The target is the large ribosomal RNA subunit accumulation protein YceD, from Chromatiales.

Target sequence: MSIDDSQTDAKQLSVPLDVRAACRSGDERVGEVPIAALPRCRDLAPEAGRLAYRLRFFEGQGVHPLAAELSIEASLALECARCRETVVQPVASTSRLSFVFSEEQAEHVETDAEPVILGREGRVKVLDLIQDELLMAVPLMPVHDTPCGPISSDRPYESGQLAEPAEDEGDNPFAALAALKKGSGGKD

Starting binder sequence: SSLFYRFYHRQYREARESGFDQAILDAAFAAFKAAIAEIDADDDEALLEIMQLFRELIERFAQ

This is the structural model for those sequences.
């Protein structure tokens, strides 16, 4: 009757859901939402772009009985790494979620599921789940499917100008890992 | 935020399934956890930046 309107409204997706009740009842949420209505993802939205989602809660097995399956499909407006023009990239992702109540529990979730940490109230916003799923689905290096712009191997590489700014790399949180790759004595 | 834990589990599983050198994998994820421990829990922008750096570093170490 009015299912399509209520399930595609971003405001409806922001209403906290009781996870235990949703899992017990096998709650299923299916709909679409404008990508521009997702605060953490709006810069990824193509013109009038929409995200389709399916979220099904269920009772899991074992030590983490609160589970869901989340699927998304969308097209994202990204900057092509080769030619710097916009590429509209289709993305799709399906994840098994395990709802837990602490960071310690999250570290022990089985590797075929991904932890979602609930507060004491045991509630989650579907909007938050969808945004996280979409952010994780963004490709690292988007490029067009067909040749575009100058071939990067043909462009002259300017020393220093094409490297990331060295001064910004002083904020590299992985400095310990970089020191390991360098081998012996690469300490500051 | 749960994004970091979801990212951690997904990346660790995918890297293991790809046959990554285990010592490098463990070191990379220890560095990732240490970096995340230094940011405010509310700082989603810092989290996303660290996630991107981690993906870039893992891709470089795959060679």
């Amino acid at each position: 009757m009015s299912i399509d309107d209520s399930q595609t409204d971003a405001k409806q997706l922001s209403v906290p859901l009781d996870v235990r009740a949703a899992c017990r009842s096998g709650d299923e949420r299916v709909g679409e939402v404008p990508i521009a209505a997702l605060p953490r993802c709006r810069d990824l939205a193509p013109e009038a772009g929409r995200l389709a989602y399916r979220l099904r809660f269920f009772e899991g097995q074992g030590v983490h009985p609160l589970a869901a399956e989340l699927s998304i499909e969308a097209s994202l407006a990204l900057e092509c790494a080769r030619c710097r023009e916009t590429v509209v990239q289709p993305v799709a992702s399906t994840s098994r979620l395990s709802f837990v109540f602490s960071e310690e529990q999250a570290e022990h979730v089985e590797t075929d599921a991904e932890p979602v940490i609930l507060g004491r109230e045991g509630r989650v916003k579907v909007l938050d789940l969808i945004q996280d799923e979409l952010l994780m689905a963004v490709p690292l290096m988007p490029v067009h499917d067909t040749p575009c712009g100058p071939i990067s191997s043909d462009r002259p590489y300017e020393s220093g100008q094409l490297a990331e700014p060295a001064e910004d790399e002083g904020d590299n949180p992985f400095a310990a890992l970089a020191a390991l790759k360098k081998g012996s004595g690469g300490k500051d | 935020s749960s994004l970091f834990y979801r990212f951690y589990h997904r990346q660790y599983r995918e890297a293991r399934e790809s046959g990554f050198d285990q010592a490098i994998l463990d070191a990379a994820f220890a560095a990732f956890k240490a970096a995340i421990a230094e940011i405010d829990a509310d700082d989603d922008e810092a989290l996303l930046e660290i996630m991107q750096l981690f993906r870039e570093l893992i891709e470089r170490f795959a060679q």

Nothing here has been measured: every structure and outcome comes from a prediction model.

Predicted affinity for the target after A27→T: essentially unchanged. Swaps are always in the binder, and each candidate is compared with the baseline, the best design so far. A27, in helix 2, only grazes target L177, and threonine finds no lasting partner. Binder Q52 gains contact with target L140, to no evident benefit. The starting design remains the baseline.

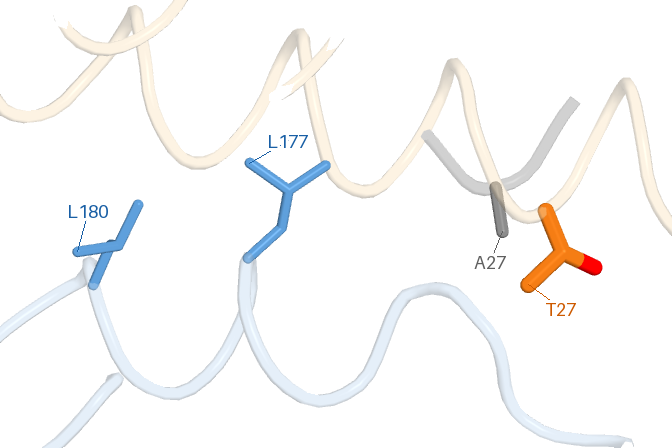
A27→T near target L177 and L180, with the old side chain in gray, the new one in orange and target residues in blue. The close-ups each come from a single predicted structure, whose polar contacts are dashed; the text follows the consensus of the predictions, so the two can differ.

R10→F is likely a major setback. From helix 1, R10 forms salt bridges with target E114 and E133, hydrogen-bonds to target S95 and lies against target M136. With phenylalanine, the model cannot place the binder reliably. An aromatic ring might suit the methionine, but it offers neither positive charge nor a hydrogen-bond donor, which this acidic site appears to need. R10 stays.

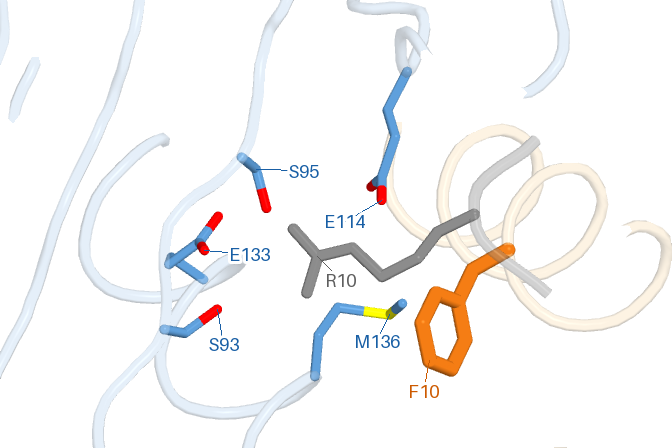
R10→F with target S93, S95, E114, E133 and M136.

L48→V is probably indistinguishable from the baseline in the model. Leucine, in helix 3, rests against target L135, and the shorter valine still reaches it, although binder A31 loses touch with target F174. Either side chain seems able to supply this hydrophobic contact here. With no gain, L48 is retained.

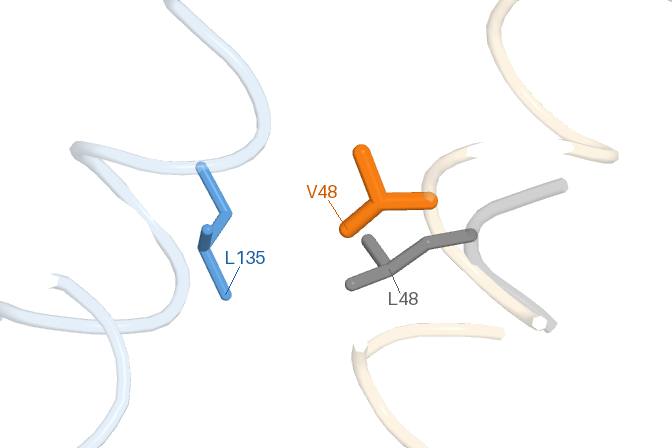
L48→V beside target L135.

When S2→N is applied, the predicted grip on the target should stay much the same. At the start of helix 1, serine touches target V116 and hydrogen-bonds to the backbone of target I117. Asparagine, also small and polar, preserves both interactions, which may explain the tolerance. It adds some packing against I117, while binder Y5 loses contact with target A106. The baseline keeps S2.

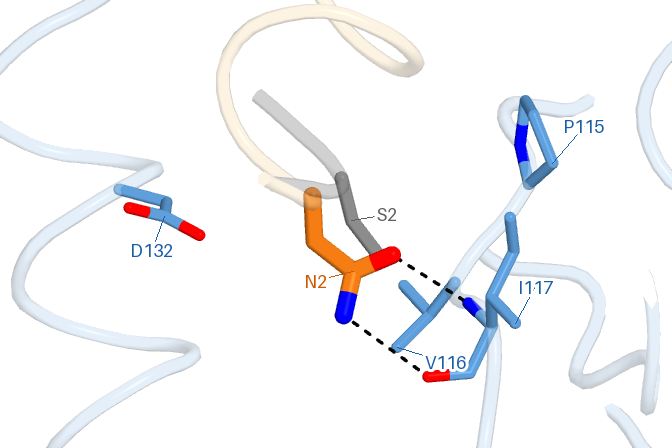
S2→N with target P115, V116, I117 and D132.

In a word, the forecast for L3→Q is worse. L3, in helix 1, lies against D132 and M136 on a target helix. Glutamine keeps the D132 contact and hydrogen-bonds to target R40, but gives up M136. Elsewhere, binder A28 and I58 meet target F174, and binder L53 meets target L177. These additions do not rescue the candidate, suggesting that nonpolar cover for the methionine is worth more than the new hydrogen bond. The swap is dropped.

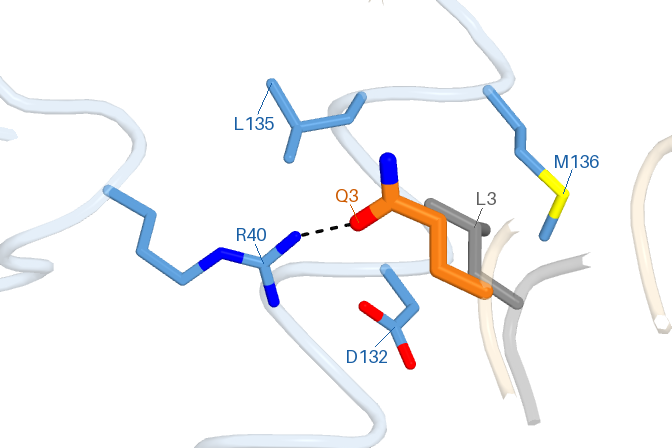
L3→Q with target R40, D132, L135 and M136.

Predicted affinity after R6→G: sharply reduced. R6 sits one helical turn from R10 and shares its target partners, bridging to E114 and E133 and hydrogen-bonding to S95. Its long side chain also nestles against target L97, V116 and M136. Glycine removes all of that chemistry and tends to loosen helices, and the model finds no trustworthy bound arrangement. The baseline holds.

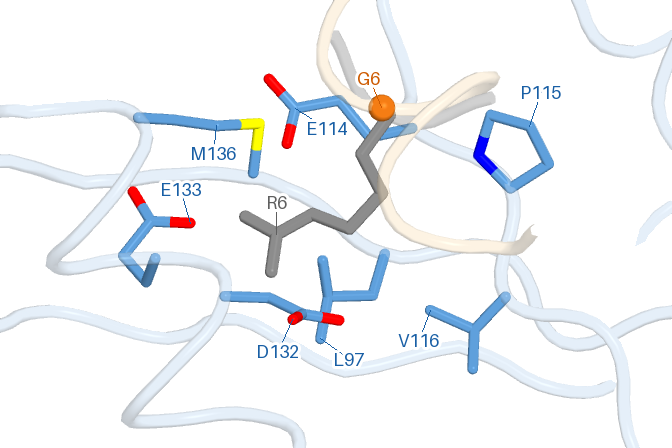
R6→G with target L97, E114, V116, D132, E133 and M136.

R6→E is likely a severe setback as well. Again, the binder's placement becomes uncertain. Glutamate is comfortable in a helix, but it would bring negative charge to the spot where arginine pairs with target E114 and E133. Taken together, the glycine and glutamate results suggest that this position depends on arginine's charge and reach, beyond simply keeping the helix intact. R6 stays.

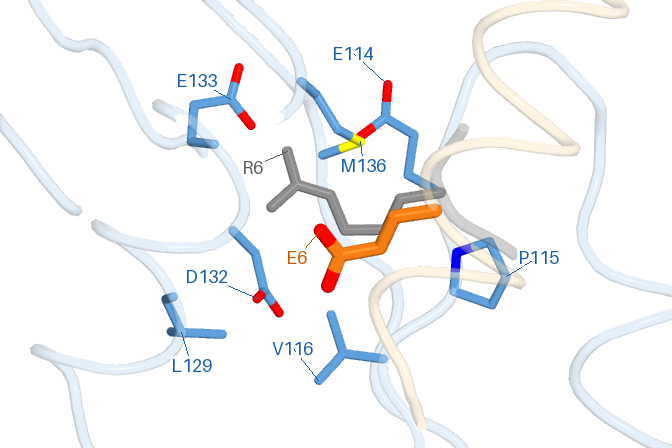
R6→E with target E114, V116, L129, D132, E133 and M136.

Flagging I39→L: its predicted binding is about level with the baseline's. This position lies in the loop between helices 2 and 3, and neither isomer holds a contact with the target. Binder Q52 picks up target L140 while binder R6 slips off target V116, with no apparent net effect. The swap is not carried forward.

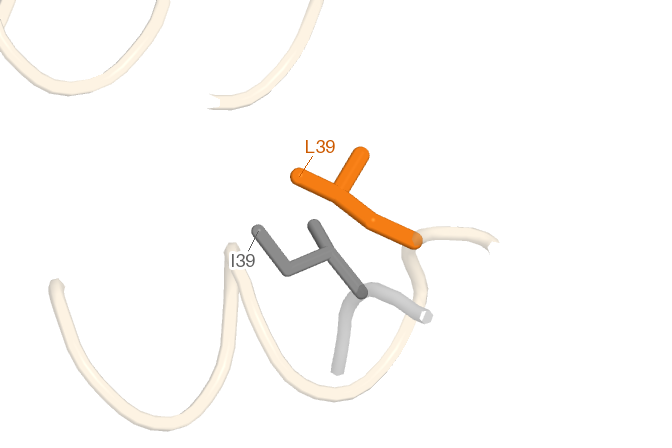
I39→L, with no target residue close enough to draw.

With L57→M applied, the modelled hold on the target should persist more or less unchanged. Leucine, in helix 3, presses against target F174, whereas the more flexible methionine touches nearby target P173 and L177. One hydrophobic contact seems to stand in for another on this nonpolar patch. L57 is retained.

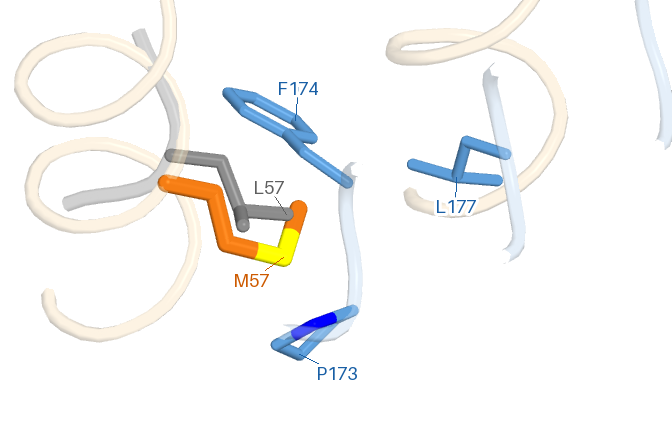
L57→M with target P173, F174 and L177.

Summed up in a word, the prediction for F32→R is worse. F32, in helix 2, only brushes target F174, and arginine settles on no target partner. Binder A31 loses F174 and binder R6 loses target V116, while binder F7 and Q52 gain target M136 and L140, respectively. So slight an original contact hardly explains the decline. Possibly the phenylalanine supports the binder's own hydrophobic packing, where a charge would fit poorly. The starting design is still the baseline.

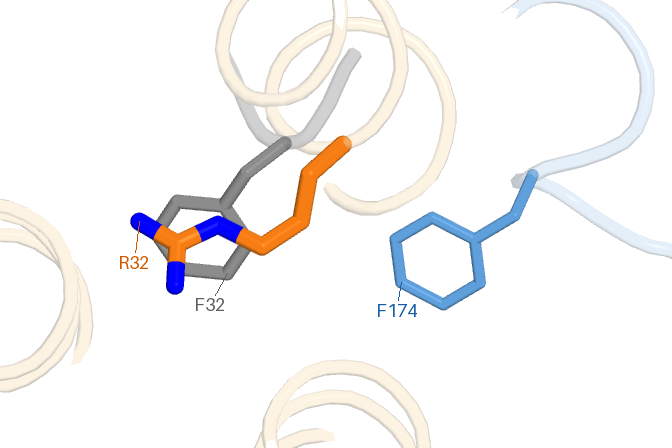
F32→R near target F174.

Predicted affinity after Y5→H: improved. Tyrosine, in helix 1, hydrogen-bonds to target E103 and also touches target A106, P115 and I117. Histidine keeps only the packing against E103 and I117. The smaller ring may sit more easily beside the glutamate, but the contacts do not account for the gain. A residue that touches more of the target is not necessarily the better choice. This candidate becomes the baseline.

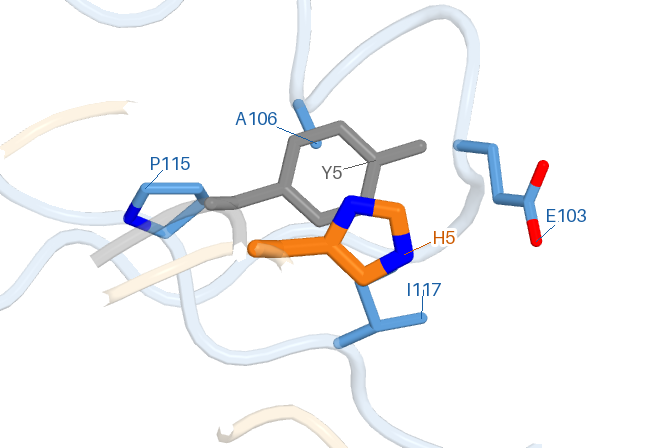
Y5→H with target E103, A106, P115 and I117.

A41→L is likely a large improvement. Position 41 lies in the loop before helix 3, and neither alanine nor leucine keeps any contact with the target. The changes appear elsewhere: binder F32, A35 and I50 all close in on target F174, while the salt bridge from binder K33 to target E107 disappears. Leucine may adjust how helices 2 and 3 sit together, giving the target's aromatic ring a better hydrophobic seat. The baseline now carries both H5 and L41.

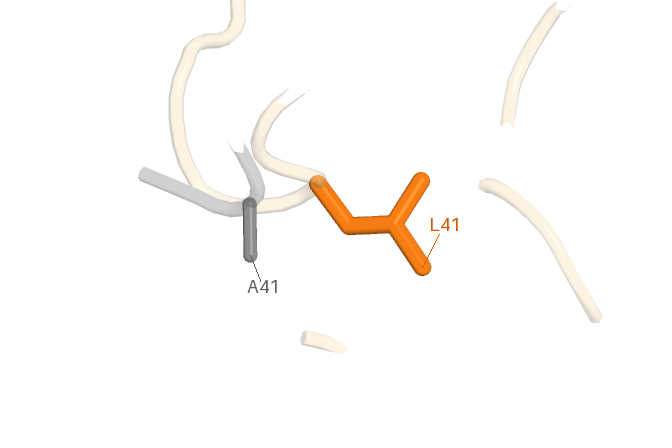
A41→L, with no target residue near enough to be shown.

Flagging H9→Q: probably far looser than the baseline, according to the model. Histidine, in helix 1, hydrogen-bonds to the backbone of target A106 and lies against target E114 and P115. Glutamine keeps that packing but bonds instead to the backbone of target V109, E110 and A113. Binder K33 regains its salt bridge to target E107, and binder Q52 reaches target L140. However, binder R6, F32 and A35 lose target V116, F174 and P173, respectively. The new hydrogen bonds may come at the price of a shifted fit that weakens hydrophobic packing. H9 stays.

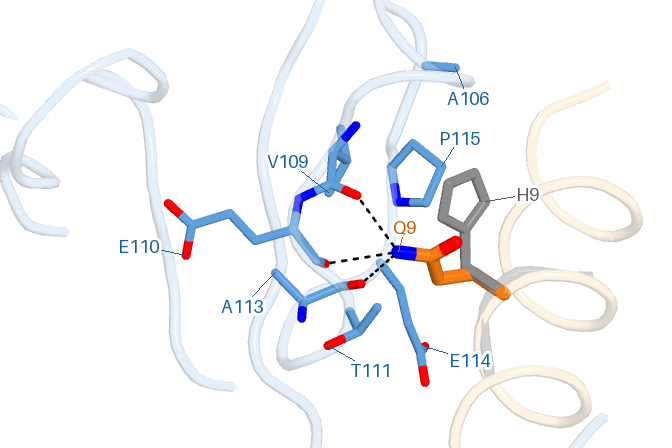
H9→Q with target A106, V109, E110, T111, A113, E114 and P115.

When D44→A is applied, predicted binding should weaken considerably. D44, early in helix 3, forms a salt bridge with target R40. Alanine still touches the arginine but cannot balance its charge, the likeliest cause of the drop. Binder H9 also shifts, leaving target A106 and E114 to hydrogen-bond with the backbone of target V109 and A113, and binder L48 gains target V138. The baseline keeps D44.

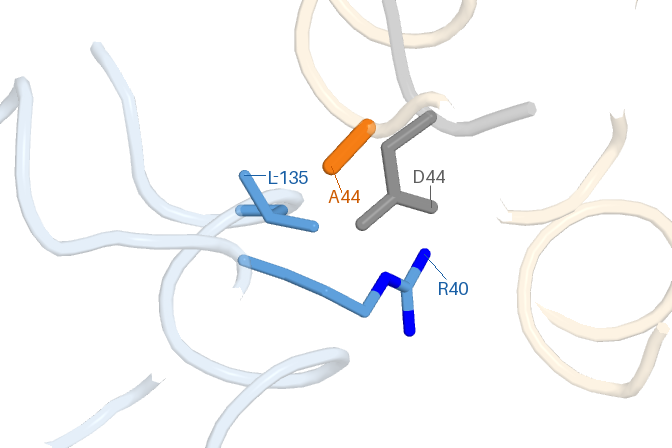
D44→A with target R40 and L135.

If I had to sum up the prediction for L48→I in a word, it'd be worse. Isoleucine touches target L135 just as leucine does, but binder R6 loses target V116 and binder L53 loses target N172. Branching near the backbone is not a sufficient explanation, since valine shares that shape and is tolerated, albeit in the starting design. The local contact leaves the difference unexplained. L48 is kept.

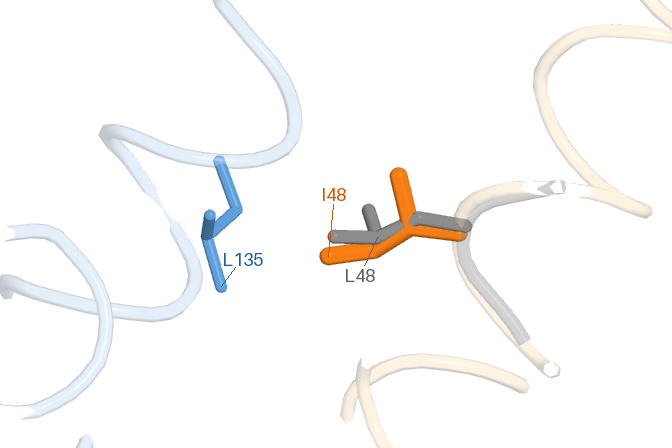
L48→I beside target L135.

Predicted affinity after R16→G: reduced. Neither residue engages the target from this position in helix 1, yet binder A35 loses target F174 and binder L53 loses target N172. Glycine may make the helix less stable, with effects that spread through the small fold to the interface. The swap is not adopted.

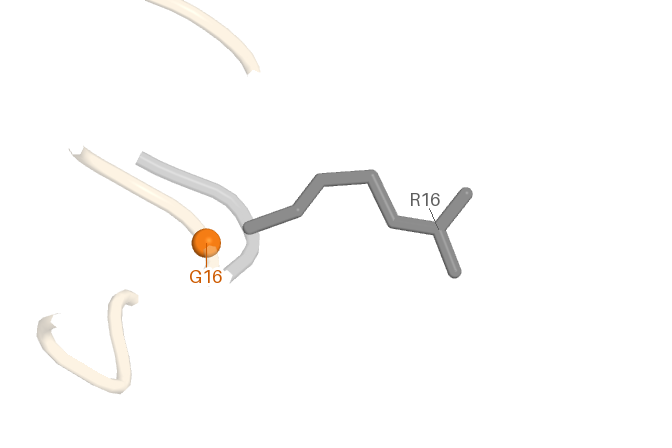
R16→G, with no target residue within drawing range.

The best design overall combines Y5→H and A41→L. It has a confidently modelled interface and is predicted to bind far better than the starting design.

Final binder sequence: SSLFHRFYHRQYREARESGFDQAILDAAFAAFKAAIAEIDLDDDEALLEIMQLFRELIERFAQ

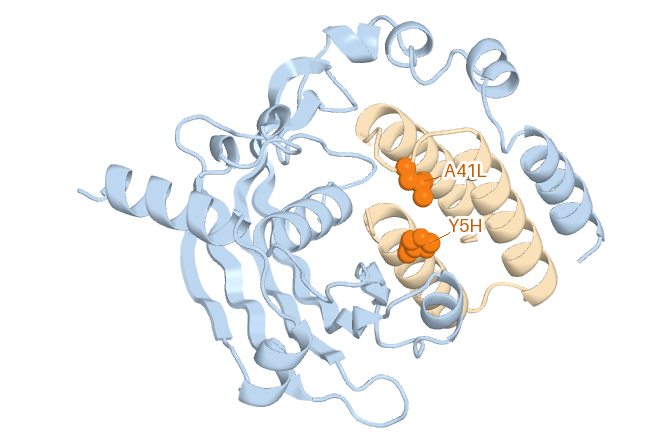
The final complex, with the target in pale blue, the binder in pale orange and the side chains that differ from the start as orange spheres.

Against this target, the predictions favor a binder that pairs charges precisely and covers the nonpolar patches. Binder R6 and R10 supply long, positive side chains for target E114 and E133, while binder D44 supplies a negative one for target R40. Around them, the model prefers binder leucines at 3 and 48, facing target M136 and L135, and histidines at 5 and 9, beside target I117 and P115. Binder position 2 accepts serine or asparagine. Target F174 is cradled by hydrophobic side chains from binder A31, F32, A35, I50, L53, F54 and L57, an arrangement apparently helped from outside the interface by binder L41.

The predictions argue against removing or reversing the paired charges, putting glutamine at binder position 3 or 9, charging position 32 or placing glycine in helix 1. They also caution against judging a swap by the hydrogen bonds it adds, because those can arrive while packing is lost elsewhere.